Variants of a nanobody against D,D-heptose 1,7-bisphosphate phosphatase

The target was D,D-heptose 1,7-bisphosphate phosphatase from Armatimonadota.

Target sequence: MRRALFLDRDGVLNVDISPYVPDLASFEVFPYTLDALKMFHEAGFEFYVVSNQQGVSLGITPAGELEKMSQRLQEIVRPHGFEFRRFYYATDLDEADHPWRKPKPGMILQAVEDFGISLEGALLIGDKWSDIVAAEAAGIPGYLVYSGVSSSRADWEGRCHPAGEFSNLLEAAHALAIA

Starting nanobody, numbered sequentially along the chain: EVQLVESGGGLVQAGGSLRLFCAASGFTFSKSYMAWLRQAPGKRREWVADIITDGSKIYADSVKDRFTISRDNAKNTVSLQMNSLKPEDTAIYFCARGEVEIGPGAIVISIGVDYWGQGTQVTVSS

The two are predicted to dock like this:
């Protein structure tokens, strides 16, 4: 049985840039990302990116640059025999209250509908409290990494209930990517 | 509804060249991410090349500098120029679609293959 891994992008797969990553030239994948994803792949996970990208509507990140960043991630993993199944980006302004924008679960639920995903054994890894709340709302465990926006419990405590916390995606893989 | 029809395969000597074509219909081609994949006997399907909506191209290391992917949005075609062919390039080659879907406040990018054709055989003899 294949398990779904829902991944935030910035601060999990690649270096977070405030306020948003503006272009491919600024898009830096962590040196450990591939190794972590290999471990999850070998454990039977399939990958879905679910990422808030308000920068598109703010004029910081052109939509074409999101396409290039997604292609760069595929370029990294495809030579190793796997791929991200789909990238979901919530691009509207925060005040539009779009159902996809985390902490709402809309992107996760859309992936479930698109692929008929079983949430049994599914998990989410994110770097913000809003990622964890989105996972909770979808009925799956959310794990927090300190490689992005959050640097300590103070950044999330009282706002969400992570199932676990790790320094980064590779440490999460060592703990979670075991069959 | 969606159709991808590959052609141009055949038998060629090592060091030779072939040009593959893919005719696409049933979707908005100019907004689609297009790819070539291949599958050798007894092996997993392998990614060969991508071309995204702005014409940017990416190649697998094994074919880099030998293969060139291109697209013609007016004719809804993708092609793969294959030069300096080697016996290990022997495979069934598939044209494939990934989509970029843009809706109000949302972008879905499917860079993984969500549809592919029946393929065209390329055989490179030593």
């Amino acid at each position: 049985m294949r398990r779904a891994l829902f991944l935030d992008r910035d601060g999990v797969l690649n270096v977070d840039i405030s306020p948003y990553v503006p272009d491919l030239a600024s898009f830096e994948v962590f040196p450990y990302t591939l190794d972590a994803l290999k471990m999850f792949h070998e454990a039977g996970f399939e990958f879905y990116v679910v990422s808030n990208q308000q920068g598109v509507s703010l004029g910081i990140t052109p939509a074409g640059e999101l396409e290039k960043m997604s292609q760069r991630l595929q370029e990294i993993v495809r030579p190793h025999g796997f791929e991200f199944r789909r990238f979901y980006y919530a691009t509207d302004l925060d005040e539009a209250d779009h159902p996809w924008r985390k902490p709402k679960p809309g992107m996760i639920l859309q992936a479930v509908e698109d692929f008929g995903i079983s949430l049994e054994g599914a998990l989410l890894i994110g770097d913000k409290w809003s990622d964890i709340v989105a996972a909770e709302a979808a009925g799956i465990p959310g794990y927090l990494v300190y490689s992005g926006v959050s640097s300590s419990r103070a950044d999330w405590e009282g706002r969400c209930h992570p199932a676990g916390e790790f320094s980064n995606l590779l440490e999460a893989a060592h703990a979670l990517a075991i069959a | 509804e969606v159709q991808l029809v590959e052609s141009g395969g055949g038998l060629v000597q090592a060091g030779g060249s072939l040009r593959l074509f893919c005719a696409a219909s049933g979707f908005t081609f100019s907004k689609s991410y297009m790819a070539w994949l291949r599958q050798a006997p007894g092996k997993r399907r392998e990614w060969v090349a991508d071309i995204i909506t702005d014409g940017s191209k990416i190649y697998a290391d094994s074919v880099k500098d030998r293969f060139t992917i291109s697209r013609d949005n007016a004719k809804n075609t993708v092609s793969l120029q294959m030069n300096s062919l080697k016996p290990e390039d022997t495979a069934i080659y598939f044209c494939a679609r990934g989509e970029v879907e843009i809706g109000p406040g949302a972008i879905v990018i499917s860079i993984g293959v969500d549809y592919w054709g029946q393929g065209t055989q390329v055989t490179v003899s030593s």

All structures and binding effects were computed rather than measured, and may be mistaken.

The first variant put lysine in place of Gly105, in the binder's CDR3 loop. The glycine backbone hydrogen-bonded to target Thr91 and Asp92. With this mutation, the predicted interaction was essentially undisturbed, and the starting design remained the running best. The variant could not be placed reliably on the target, so the lysine's contacts were unknown.

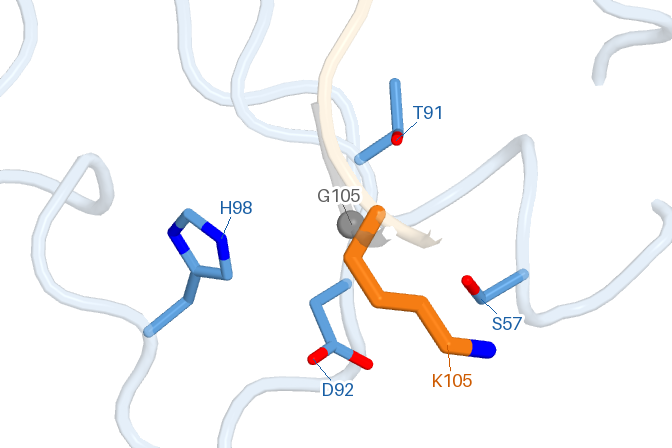
Lysine (orange) in place of Gly105 (gray), with target Thr91, Asp92 and His98 in blue. Throughout, dashed lines are the polar contacts of just the one model drawn; the description keeps to bonds found in a majority of the models.

The second variant had phenylalanine in place of Tyr33 and proline in place of Ile109. Tyr33, in CDR1, rested against target Gln71. Ile109, in CDR3, lay among target Leu66, Glu67, Ser70, Phe87 and Tyr89 and hydrogen-bonded to Phe87, backbone to backbone. As for binding, the variant was predicted to hold the target more loosely. No dependable structure emerged. Proline lacks an amide hydrogen and may have broken the backbone pairing, but neither mutation was tested alone.

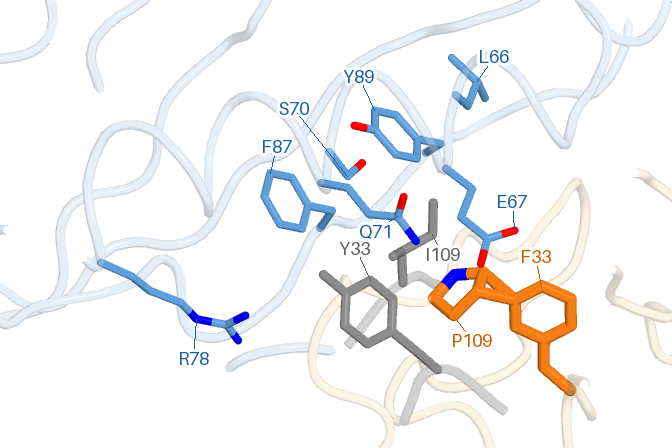
Proline in place of Ile109 and phenylalanine in place of Tyr33, with target Glu67, Gln71 and Phe87.

Next came tyrosine in place of Gly105, whose backbone bonded to target Thr91 and Asp92, and alanine in place of Ser110, which touched target Arg86. This binder was expected to bind less avidly than the running best. Its position was uncertain, and since lysine had been tolerated at 105, loss of glycine alone was an unconvincing explanation.

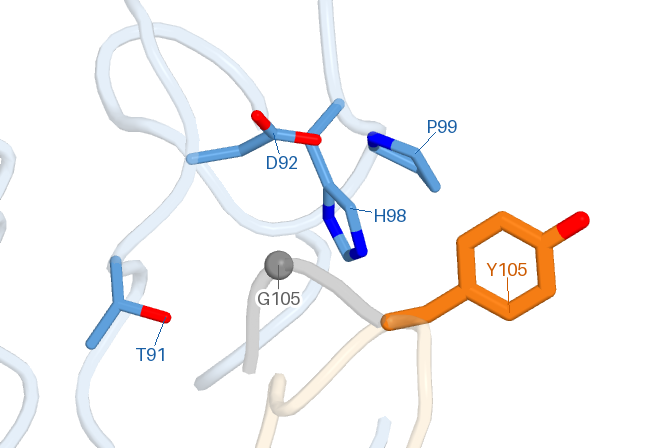
Tyrosine in place of Gly105, overlaid on the earlier pose, with target Thr91, Asp92 and His98.

The fourth variant carried leucine in place of Asp50 and threonine in place of Ile111. Asp50, in CDR2, formed a salt bridge with target Arg78. Ile111, in CDR3, nestled against target Ser70, Gln71, Gln74 and Phe87, with its backbone bonded to Arg78. When modeled, the pair appeared to impair binding. There was no trustworthy geometry to inspect, but losing either the charge or the nonpolar bulk could have been responsible.

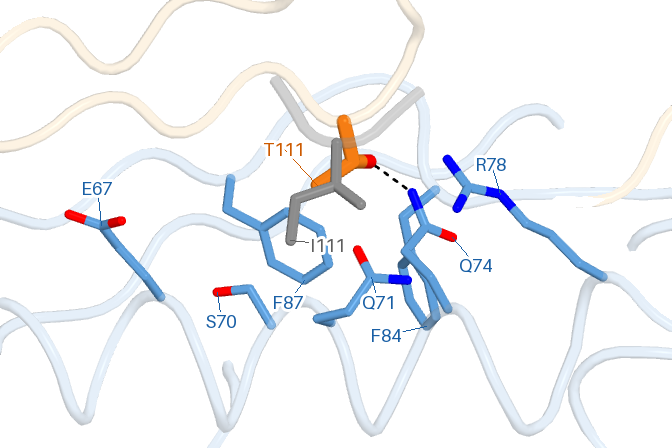
Threonine in place of Ile111, with target Ser70, Gln71, Gln74 and Phe87.

Leucine in place of Asp50, the partner of target Arg78, was then combined with lysine in place of Val113, which grazed target Arg78 and Glu83. Against the target, this made for a worse predicted binder. Its contacts could not be assigned. Removing an acid and adding a base near Arg78 might both have been unfavorable.

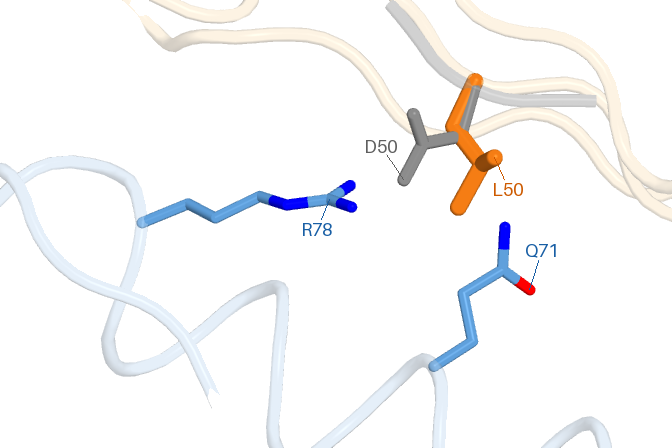
Leucine in place of Asp50, overlaid on the earlier pose, with target Gln71 and Arg78.

The sixth variant put alanine in place of Lys57, a CDR2 residue without lasting target contact, and leucine in place of Ile111, which touched target Ser70, Gln71, Gln74 and Phe87. Due to these mutations, the predicted interaction was greatly reinforced, and both entered the running best. Ala57 only brushed target Gln71, while Leu111 kept the isoleucine's neighbors and its backbone bond to target Arg78. These contacts did not explain the gain or show which mutation supplied it.

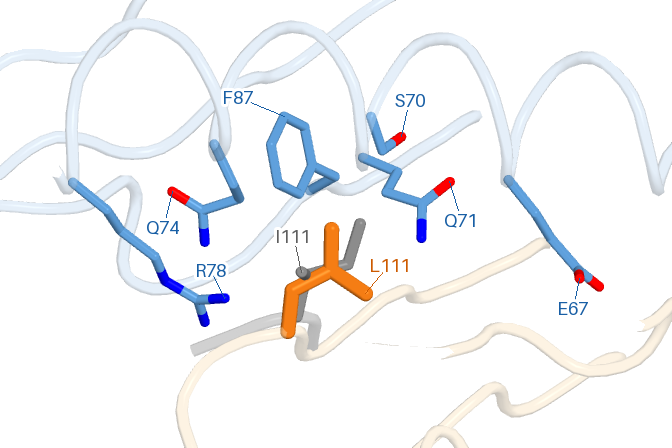
Leucine in place of Ile111, with target Ser70, Gln71, Gln74, Arg78 and Phe87.

Isoleucine in place of Val108 was next paired with leucine in place of Ile109. The valine lay against target Arg86, Tyr88 and Trp100, and Ile109 sat between the target helix bearing Glu67 and the strand bearing Phe87. With this pair, the binder was predicted to bind much like the running best, which was retained. Ile108 kept the valine's partners. Leu109 still touched target Glu67, Phe87 and Tyr89 and kept the backbone bond, but lost Leu66 and Ser70. Both sites seemed to tolerate a similar aliphatic side chain.

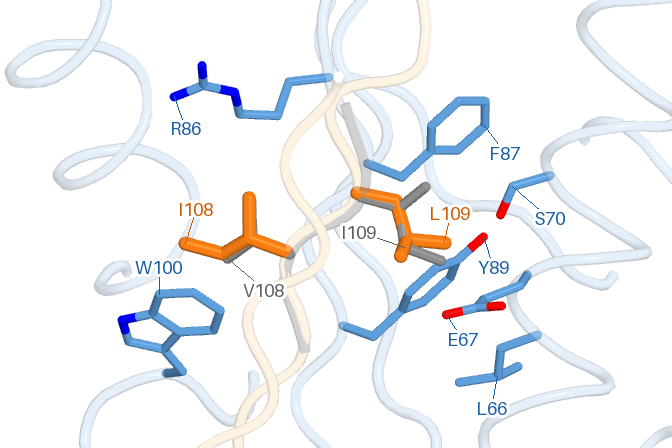
Isoleucine in place of Val108 and leucine in place of Ile109, with target Glu67, Arg86, Phe87 and Trp100.

The eighth variant had glutamate in place of Asp54, which formed a salt bridge with target Lys68, and phenylalanine in place of Tyr59, which had no regular target partner. The binder with these CDR2 mutations was expected to bind about as avidly as the running best, and neither was kept. Glu54 preserved the bridge but approached the like charge of target Glu67, so its extra reach probably offered little. Phe59 remained unengaged.

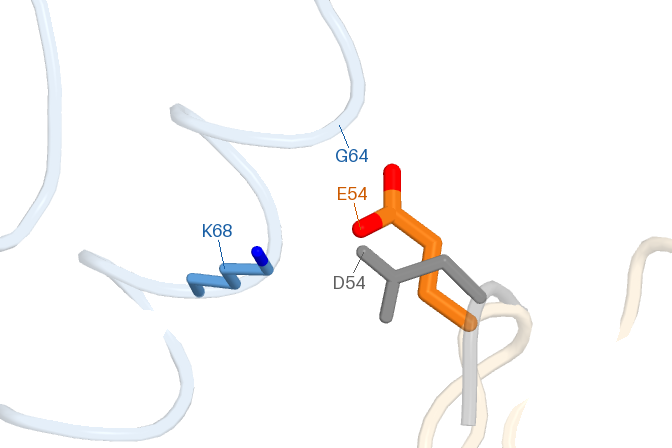
Glutamate in place of Asp54, with target Gly64 and Lys68.

Then came asparagine in place of Lys31, a CDR1 residue with no persistent contact, and threonine in place of Gly112, which skimmed target Gln74, Arg78 and Glu83. In the model, these appeared to enhance binding, and both were carried forward. Asn31 found no partner, whereas Thr112 settled against target Glu83 and Arg85. New backbone hydrogen bonds joined binder Thr53 to target Glu67 and binder Leu111 to target Gln74. The threonine may have filled spare room, although its effect was not separated from that of Asn31.

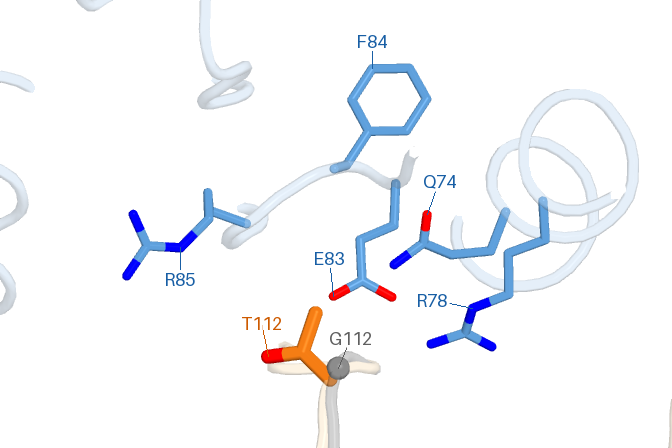
Threonine in place of Gly112, with target Gln74, Arg78, Glu83 and Arg85.

The tenth variant put aspartate in place of both Ala106 and Ile109. The alanine touched target Trp100 and made a backbone bond to Thr91, while the isoleucine lay between the target's helix and strand. Against the target, this made for a far worse predicted binder. No reliable complex was obtained, but stripping water from carboxylates beside aromatic side chains would probably have been costly.

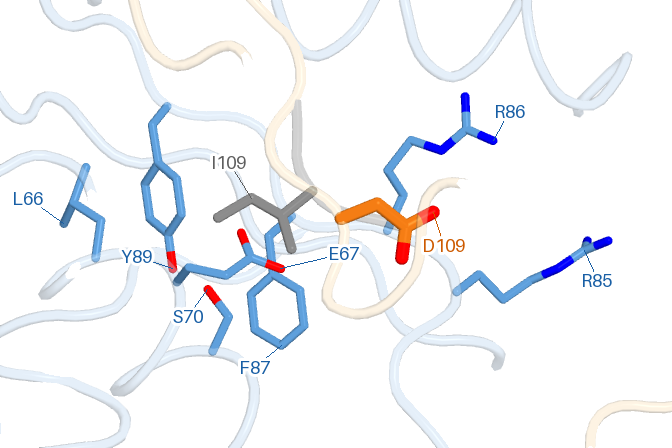
Aspartate in place of Ile109, with target Leu66, Glu67, Phe87 and Tyr89.

Aspartate was next tried in place of Thr112, which leaned on target Glu83 and Arg85. Due to this mutation, the predicted interaction was undermined. Asp112 held no stable contact. Backbone bonds from binder Ser56 to target Gln71 and binder Leu111 to target Gln74 disappeared, as did the contact of binder Ile109 with target Leu66. Repulsion from Glu83 may have displaced the loop.

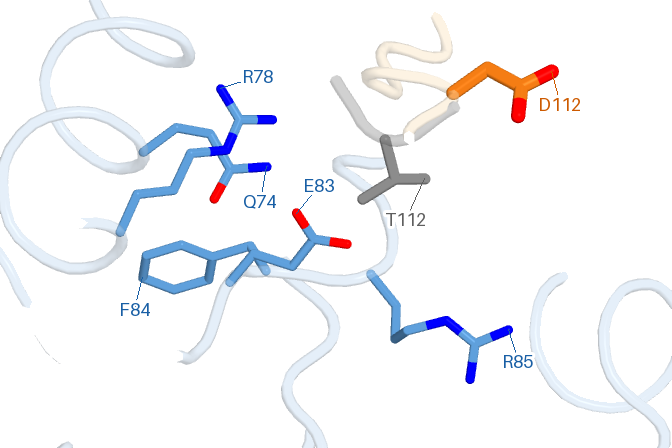
Aspartate in place of Thr112, with target Gln74, Glu83 and Arg85.

The twelfth variant had asparagine in place of Asp50, which by then bonded to target Gln71 as well as Arg78, and methionine in place of Ser110, which lightly touched target Arg85 and Arg86. With these mutations, the binder was predicted to bind far more loosely. Asn50 kept the Gln71 hydrogen bond and Met110 lay against Arg86, but the salt bridge was gone. Binder Tyr33 also lost a hydrogen bond to Arg78, Ile52 its contact with Gln71, and Thr53 its backbone bond to target Glu67. Every variant lacking Asp50 had fared worse, suggesting that its charge mattered, though each carried another mutation.

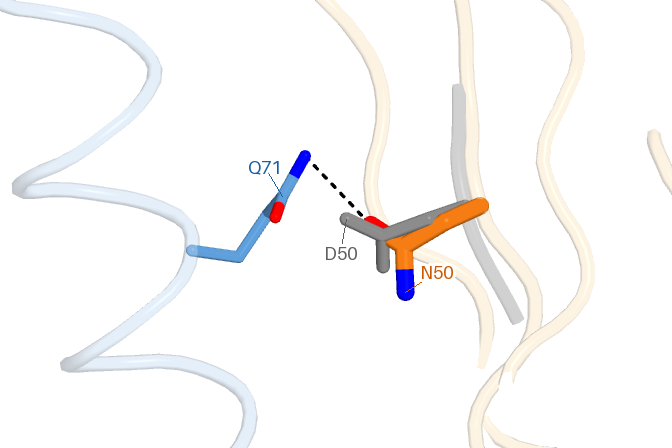
Asparagine in place of Asp50, with target Gln71 and the earlier binder overlaid on the new pose.

Valine in place of Ile58, which covered target Gln71 and Glu75, was then combined with arginine in place of Ile109, the neighbor of target Leu66, Phe87 and Tyr89. This binder was expected to bind far less avidly than the running best. Its placement was unresolved. A long, charged side chain probably suited the largely nonpolar site at 109 poorly, although the smaller valine could have contributed.

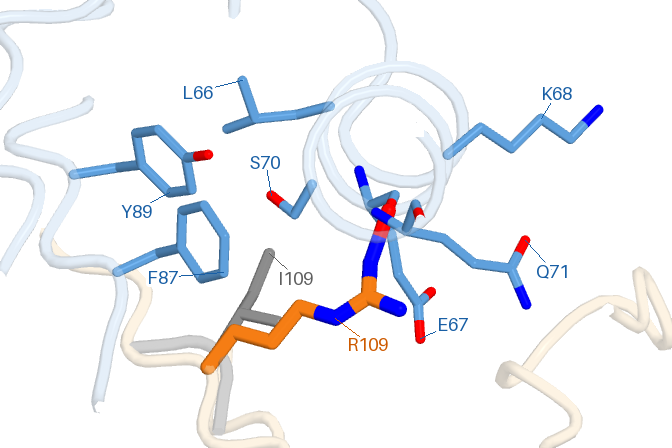
Arginine in place of Ile109, with target Leu66, Glu67, Phe87 and Tyr89.

The fourteenth variant carried only aspartate in place of Ala106, which met target Thr91 and Trp100. Modeled alone, this mutation appeared to impair binding severely. Asp106 kept both contacts, but binder Thr53 lost its packing and backbone bond with target Glu67, and binder Leu111 its backbone bond to target Gln74. A charge against the tryptophan ring was plausibly unfavorable, even though the local contacts survived.

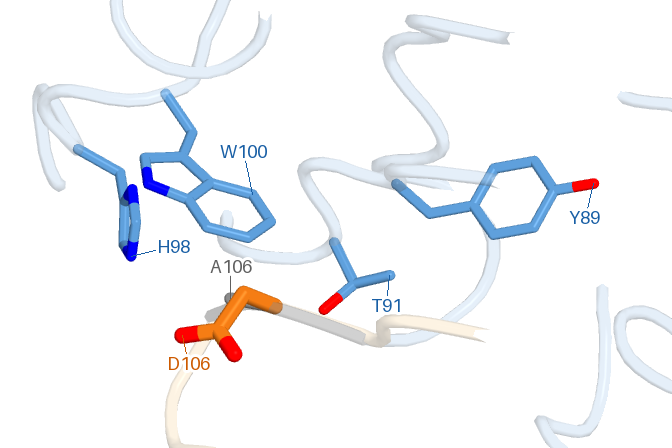
Aspartate in place of Ala106, with target Thr91, His98 and Trp100.

Tyrosine was then put in place of Thr53, a CDR2 residue that touched target Glu67 and hydrogen-bonded to it through side chain and backbone. Against the target, this made for a worse predicted binder. Tyr53 lay against target Gly64 and Glu67 without those bonds, and the ring's packing apparently did not repay their loss.

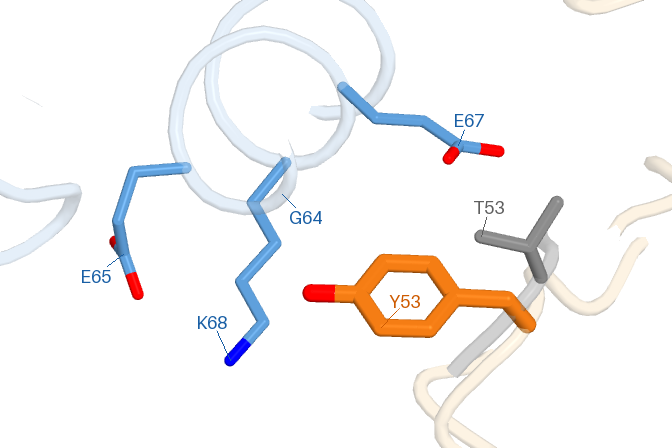
Tyrosine in place of Thr53, with target Gly64, Glu67 and Lys68.

The sixteenth variant had phenylalanine in place of Val113, which made no consistent target contact in the running best. Due to this mutation, the predicted interaction was strongly reinforced, and the variant became the running best. Phe113 lay against target Arg78, perhaps benefiting from the attraction between an aromatic ring and a cation. Binder Tyr33 exchanged its bond to Arg78 for a hydrogen bond and packing with target Glu67. The gain came even though binder Thr53 kept only its side-chain bond to Glu67 and binder Asp114 approached the like charge of target Glu83.

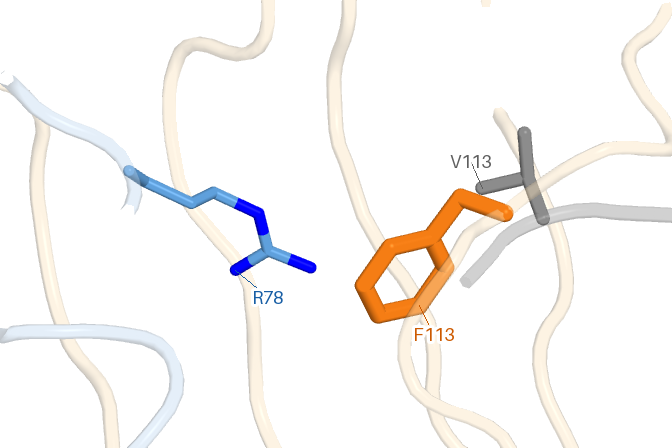
Phenylalanine in place of Val113, with target Arg78.

The best design overall thus carried Asn31, Ala57, Leu111, Thr112 and Phe113. It was predicted to bind far better than the starting design, and its interface was modeled with confidence.

Final sequence: EVQLVESGGGLVQAGGSLRLFCAASGFTFSNSYMAWLRQAPGKRREWVADIITDGSAIYADSVKDRFTISRDNAKNTVSLQMNSLKPEDTAIYFCARGEVEIGPGAIVISLTFDYWGQGTQVTVSS

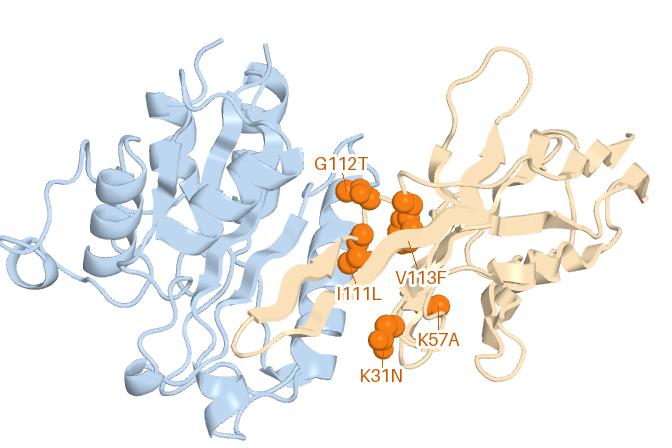
The final complex, with the target pale blue, the binder pale orange and the side chains that differ from the start as orange spheres.

The predictions favored a binder whose CDR3 ran along the target's strand, pairing the backbones of binder residues 105, 107 and 109 with target Thr91, Tyr89 and Phe87. They favored aliphatic side chains at 107 to 109 and alanine at 106, beside target Trp100. Further along, the preferred combination was leucine at 111 against the helix, neutral threonine at 112 beside target Glu83, and an aromatic ring at 113 on target Arg78. In CDR2, the favored design held the helix with acids at 50 and 54 facing target Arg78 and Lys68, isoleucines at 52 and 58, and a small hydrogen-bonding residue at 53.

The predictions argued directly against aspartate at 106 or 112 and tyrosine at 53. On the less certain evidence of paired mutations, they also discouraged proline or a charge at 109, threonine at 111, and removal of the acid at 50.